Designing a small binder for a Panacea domain protein

The chemical problem at this site is that greasy and charged groups sit side by side. The target, a bacterial antitoxin SocA-like Panacea domain-containing protein, presents aromatic and aliphatic side chains among carboxylates and amides. A binder has to cover the former without leaving the latter short of water or polar partners. Every structure and outcome here is a computed prediction, and none has been checked at the bench.

Target sequence: MLTSLDVAEYFISMQTDDAGDAISNLKLQKLLYYAQGYSLALRDGPLFNDDFQAWEHGPVIPAIYRRFSKYRSGAIPKPENFSLKKYSAEEREFLDDIYYTYGQFSAWALREMSHQTTPWKEAARNEIISRESMKQFFKTQVDNDQTQTIPNHC

Starting binder, 63 residues: SEVERIIERLAEEGYSPENWFKLRYLQELIRKDPNLTEEEKRRFIERIEEVPREWRREIIEAQ

Co-folded model of the target and the binder:
Amino acid sequence: MLTSLDVAEYFISMQTDDAGDAISNLKLQKLLYYAQGYSLALRDGPLFNDDFQAWEHGPVIPAIYRRFSKYRSGAIPKPENFSLKKYSAEEREFLDDIYYTYGQFSAWALREMSHQTTPWKEAARNEIISRESMKQFFKTQVDNDQTQTIPNHC
Amino acid sequence: SEVERIIERLAEEGYSPENWFKLRYLQELIRKDPNLTEEEKRRFIERIEEVPREWRREIIEAQ
């Protein structure tokens, strides 16, 4: 199982030198939130073991926030010794999907989007957002009336 | 087929993070379905993969 730092470093490593592609601490927390949420929905399990807390500016993993707090609102520098070896092909495909779908949004946009999600809205401020509420919400985002049962091919 | 109808509806609705992951969820359901042949699974998954590839290309080009 990956750690939350493993996933964080994956996203940070995907930054380009383009200033519009910068990942701040706030943006990183939101990418982690959506990665965990879709993992619970699609893979029936967490991507990492850390829990999110419902902070004012959206869901946050406190240990990861503190890890990168010295960069304040600026871009987090890429890890110097980053290696793809710890990530399976399936994990890389999933993380790439998260990056290309949610990484296009600014940190502020992701903050606003996260405020509209049930797990953040219903959690008490600064308390843990339950994995069950995340799983339930993100399943609704991927499910539609016709995907609950695999239709016949005819 | 109904699988193909779902895929085409999502393709017509267009890119969104939700629609991207709806296709991924459908892909997982197809992989696990004991009532589909391996050939049917391969055909449906190939079609499912085409739509996100085009959306990904469009996203990259917009950057």

Swaps are always in the binder. Each mutant is made from, and compared with, the working design, meaning the best one so far.

Y to F at position 25 with R to H at position 56: predicted binding is far down, with no reliable docked structure. Y25 in helix 2 rests on target L42 and V142, while R56 in helix 3 pairs with target D97 and leans on Y100. Phenylalanine lacks the hydroxyl, and histidine is short and mostly neutral, so either could be responsible.

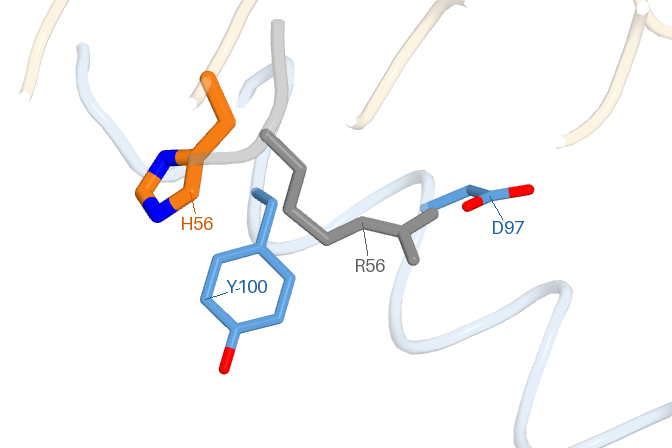
R to H at position 56 near target D97 and Y100, overlaid on the earlier pose, with the old side chain gray, the new orange and the target blue. Throughout, dashed lines are the polar contacts of just the one model drawn; only those that persist from model to model count as bonds in the text.

For this binder, R to Q at position 9 is predicted to hinder binding severely, leaving its placement uncertain. R9 in helix 1 only grazes target N144 and Q146, which hardly explains so large an effect. Its charge may matter.

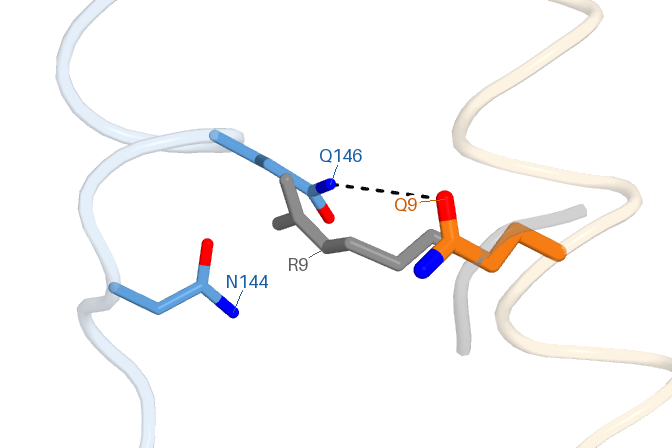
R to Q at position 9, with target N144 and Q146.

Next to the working design, the mutant with V to K at position 3 and K to L at position 22 is expected to bind far worse, and it finds no convincing fit. V3 in helix 1 has no lasting target contact, whereas K22 in helix 2 lies against target V142. That makes position 22 the likelier suspect, though this pair cannot settle it.

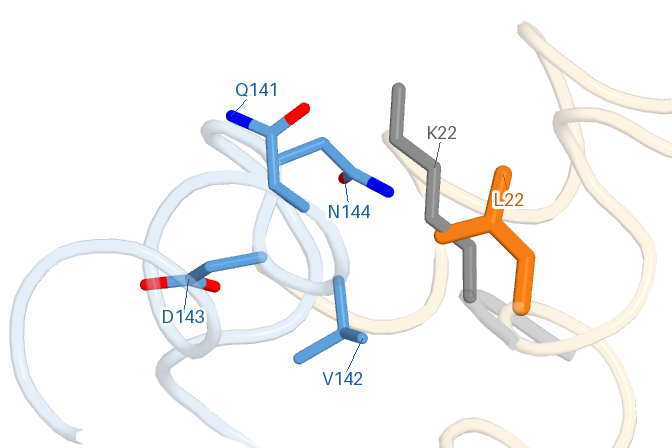
K to L at position 22, overlaid on the earlier pose, with target Q141, V142, D143 and N144.

With the working design as the baseline, E to R at position 2 sharply lowers predicted affinity, and the docking becomes unreliable. E2 touches only target P151, so no salt bridge is at stake. Reversing a charge that suits the start of a helix may destabilize helix 1.

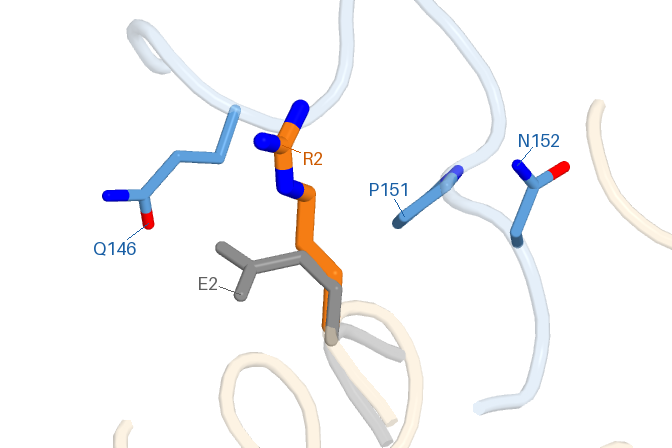
E to R at position 2, overlaid on the earlier pose, with target Q146, P151 and N152.

With V to W at position 3 and I to L at position 30, modelled affinity is lower. The tryptophan reaches target I150, while position 30 in helix 2 stays off the interface. Binder I6, R9 and E13 gain contacts with target I150 or Q146, but binder Y15 stops packing against target Q104. Extra contacts need not mean a better design.

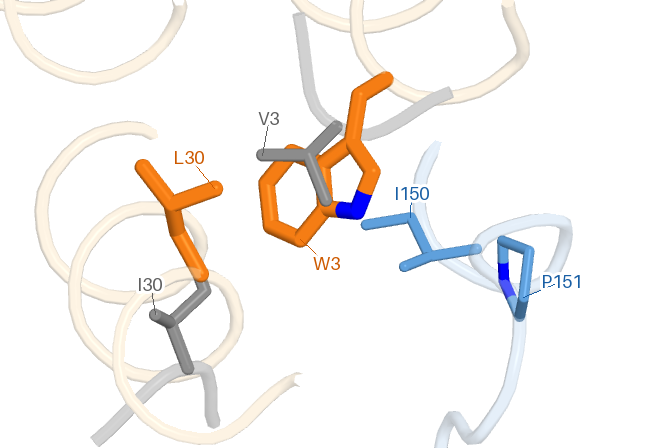
V to W at position 3 and I to L at position 30, with target I150 and P151.

Take W to F at position 20 and E to V at position 28 versus the working design: the mutant is predicted to bind tighter. Both sit in helix 2. F20 still covers target D97 and T101, giving up tryptophan's hydrogen bond to D97, and V28 brushes target L42 as the glutamate did. Binder K32 gains a salt bridge to target D44, while binder Y15 loses its packing on Q104. Removing a carboxylate near an acidic surface could help, as could the smaller ring. Both swaps enter the working design.

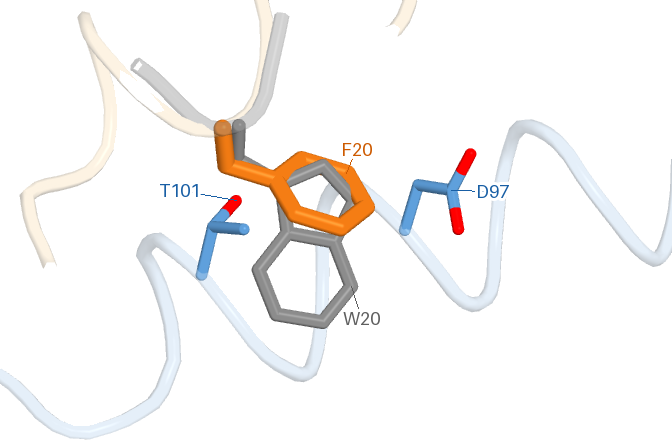
W to F at position 20, with target D97 and T101.

R to S at position 9 with K to N at position 32: computed binding is far down, and no clear complex emerges. By now R9 hydrogen-bonds to target Q146, and K32 pairs with target D44. Both replacements are shorter and uncharged, so probably neither can keep its link.

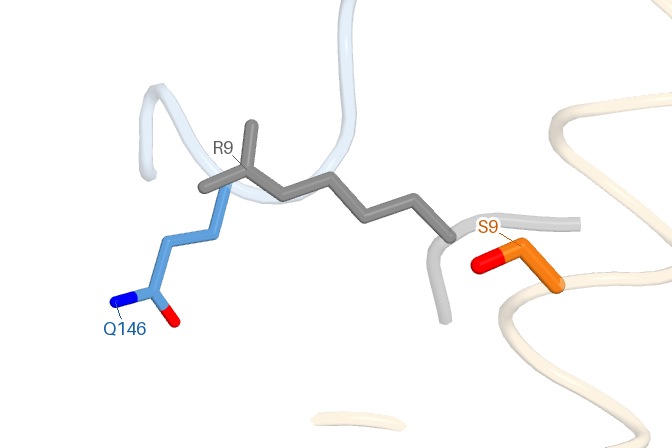
R to S at position 9, with target Q146.

For this binder, Y to E at position 15 with P to F at position 17 is expected to hinder binding greatly, with no dependable orientation left. Y15, in the loop before helix 2, hydrogen-bonds to target Q104, and P17 nestles against target T101, Y102 and F105. Glutamate trades a ring for a charge, and phenylalanine may overfill the space proline occupies.

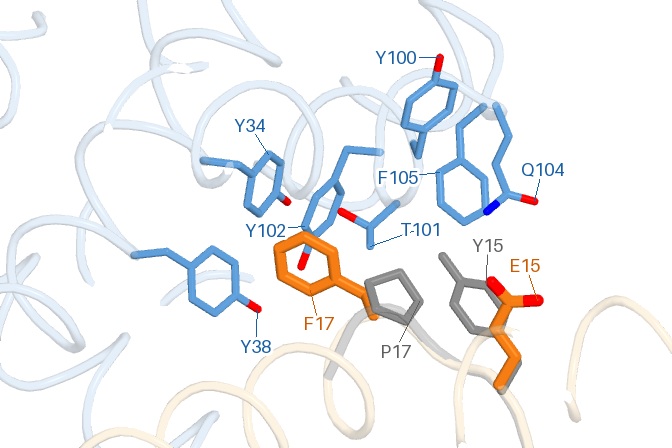
Y to E at position 15 and P to F at position 17, overlaid on the earlier pose, with target Y38, T101, Y102, Q104 and F105.

Next to the working design, the mutant with only K to L at position 22 is predicted to bind far worse, again without a credible fit. Lysine here lies along target V142 and N144. Its flexible stem and charged tip presumably suit this partly polar edge better than a branched hydrocarbon does. This swap could therefore account for the earlier result with position 3.

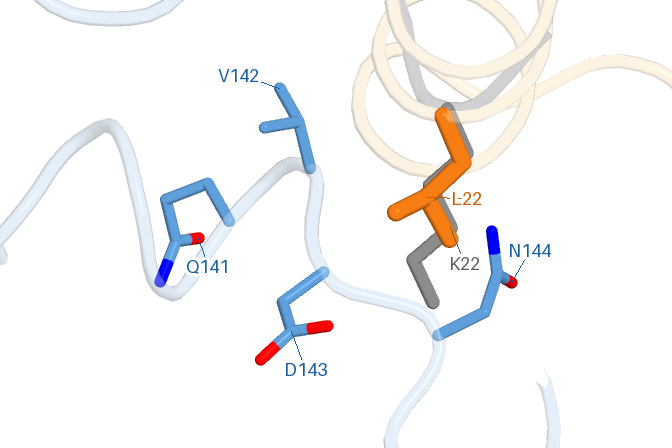
K to L at position 22, overlaid on the earlier pose, with target Q141, V142, D143 and N144.

Against the working design, I to N at position 6 with R to H at position 24 greatly lowers computed affinity and leaves the docking unresolved. I6 in helix 1 just skims target N144, but R24 in helix 2 forms salt bridges with target E93 and D97. Histidine probably lacks the reach and charge to replace it, though asparagine may also weaken helix 1.

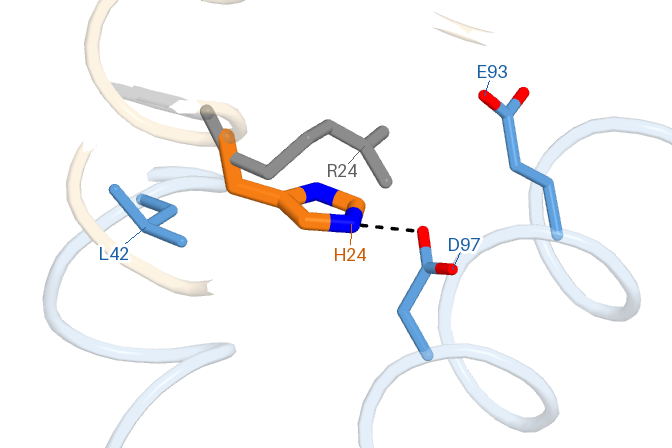
R to H at position 24, with target L42, E93 and D97.

With S to Y at position 1 and I to T at position 6, predicted affinity is lower. The binder's first residue stays clear of the target either way. T6 settles against target N144 and binder K22 gains target Q141, but binder R9 loses its hydrogen bond to Q146. That loss, or threonine's poorer helix propensity, may outweigh the new packing.

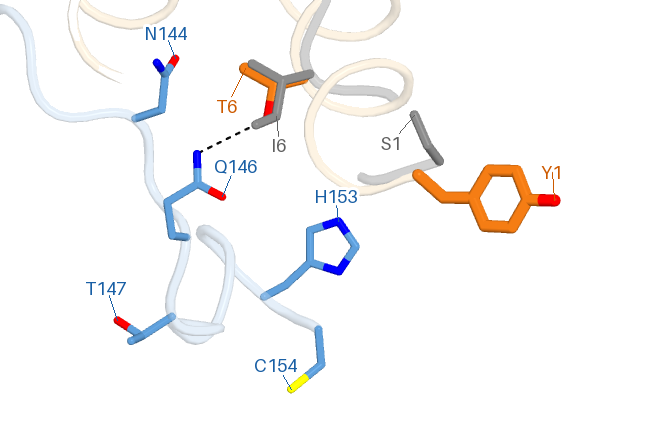
S to Y at position 1 and I to T at position 6, with target N144, Q146 and T147.

Take E to D at position 18 and F to L at position 21 versus the working design: modelled binding is far weaker, with no trustworthy arrangement. E18 in helix 2 only skirts target Y38, Y102 and Q141. F21, one turn along, nests among target Y38, D97, I98, T101 and Y102. Leucine is smaller and not flat, so an underfilled pocket is the likelier cause.

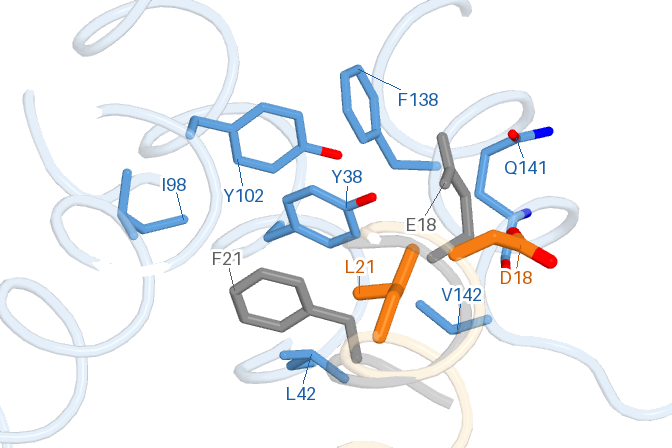
E to D at position 18 and F to L at position 21, overlaid on the earlier pose, with target Y38, L42, I98, Y102 and Q141.

F to T at position 21 with Y to I at position 25: expected binding is far down, and the binder has no settled position. This removes both the ring in that pocket and the one over target L42 and V142. Small β-branched side chains probably cover less surface and suit the helix poorly.

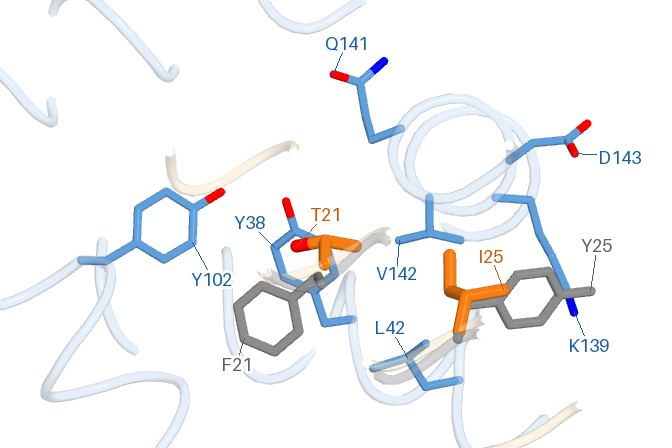
F to T at position 21 and Y to I at position 25, overlaid on the earlier pose, with target Y38, L42, Y102 and V142.

For this binder, S to T at position 16 with E to L at position 18 is predicted to help binding. Position 16, just before helix 2, has no steady target contact either way. L18 packs against target Q141 and V142, replacing glutamate's glancing contacts, and binder Y25 now reaches target D143. The packing is a tempting explanation, but this mutant cannot separate the swaps. Both join the working design.

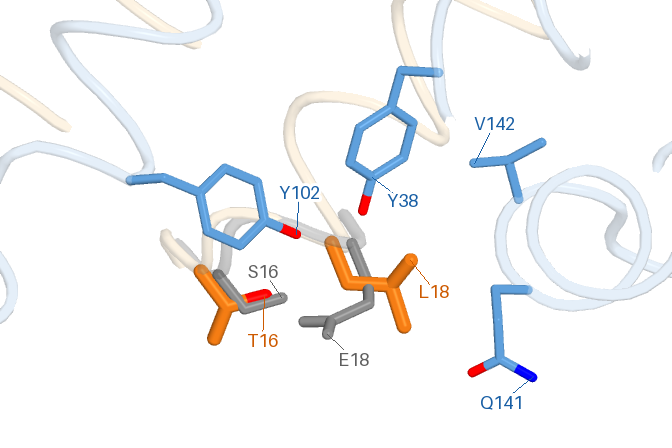
S to T at position 16 and E to L at position 18, with target Y38, Y102, Q141 and V142.

Next to the working design, the mutant with Y to F at position 15 and F to W at position 20 is modelled to bind far worse, lacking any well-defined pose. Y15 rests on target T101 and hydrogen-bonds to Q104, which a phenylalanine side chain cannot do. Tryptophan adds bulk over target D97 and T101, but it docked in the starting design, which casts suspicion on the missing hydroxyl.

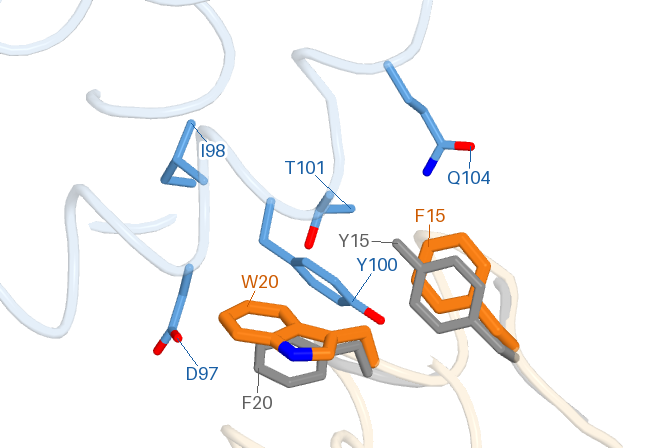
Y to F at position 15 and F to W at position 20, with target D97, Y100, T101 and Q104.

From the same baseline, R to V at position 24 with K to F at position 32 steeply lowers predicted affinity, and no firm complex forms. Hydrophobic side chains replace the partners of target E93, D97 and D44, plausibly leaving those carboxylates covered but uncompensated.

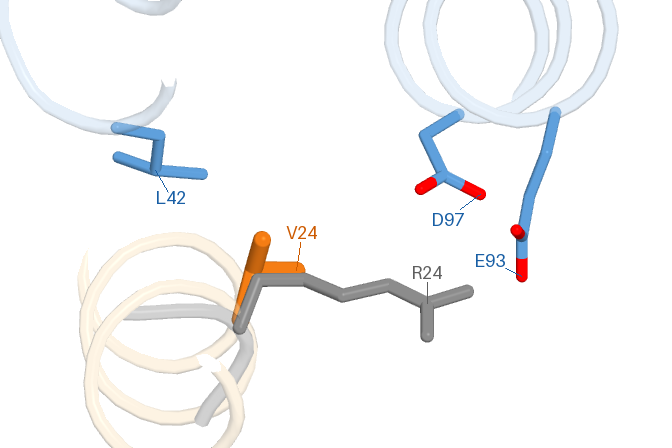
R to V at position 24, overlaid on the earlier pose, with target L42, E93 and D97.

With L to E at position 18, computed affinity is about the same, so the working design keeps its leucine. Glutamate goes back to grazing target Y38, Y102 and Q141. Binder K22 picks up Q141, while binder I6 and Y25 lose target Q146 and D143. Leucine's packing thus seems dispensable, and T16 may have contributed to the earlier gain in a way the contacts do not show.

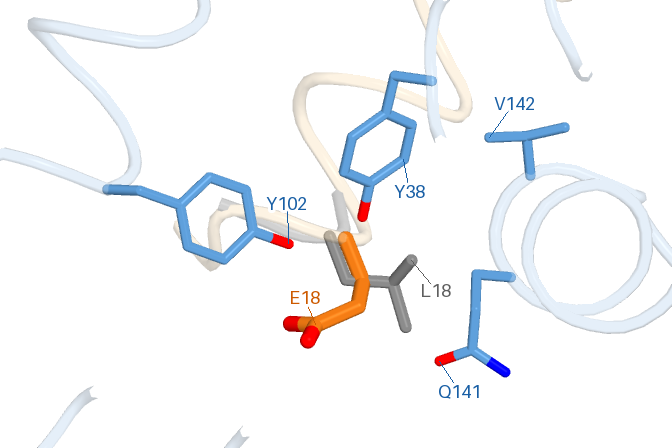
L to E at position 18, with target Y38, Y102, Q141 and V142.

Take P to L at position 52 versus the working design: the mutant is predicted to bind far tighter. Neither residue holds a target contact from this spot in helix 3. Leucine restores a backbone NH and favors helices, so it may reshape or steady the binder. Binder I59 gains target Y100 and binder R24 packs against E93, although binder E49 also nears that like charge. Binder P17, F21 and L29 lose target T101, L42 and I150, respectively. The swap is kept.

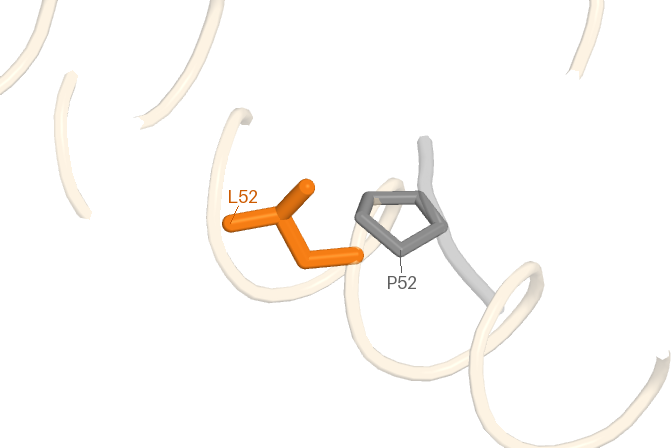
P to L at position 52, with no target residue close enough to draw.

The best design overall carries T16, L18, F20, V28 and L52. It has a confidently modelled interface and is predicted to bind far better than the start.

Final binder: SEVERIIERLAEEGYTPLNFFKLRYLQVLIRKDPNLTEEEKRRFIERIEEVLREWRREIIEAQ

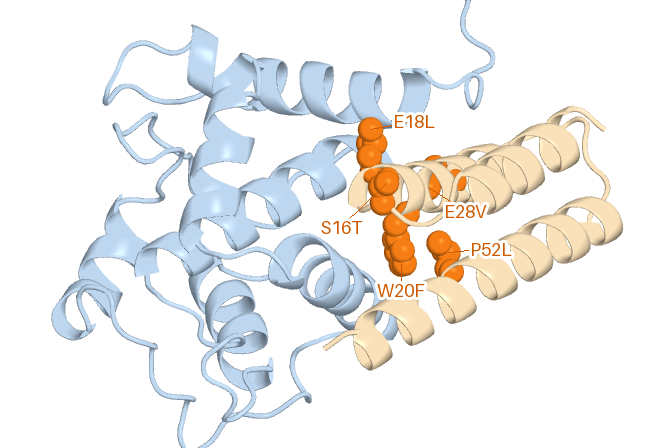
The whole final complex, target pale blue and binder pale orange, with side chains that differ from the start as orange spheres.

For this target, the predictions favor an aromatic center on helix 2: binder F21 among target Y38, I98 and Y102, F20 over D97 and T101, and Y25 over L42 and V142. Beside it, they favor binder Y15 against target T101 and a compact P17 against Y102 and F105. Long cationic side chains suit the rim, with binder R24 meeting target E93 and D97, K32 meeting D44, and K22 lying along V142. Helix 3 does best with leucine at position 52, while its R56, I59 and I60 cover target Y100. Position 18 accepts leucine or glutamate.

The clearest things to avoid, each tested alone, are leucine at binder position 22, glutamine at 9 and arginine at 2. The predictions also disfavor shrinking the central rings or removing the rim's positive charges, though that evidence comes from paired swaps.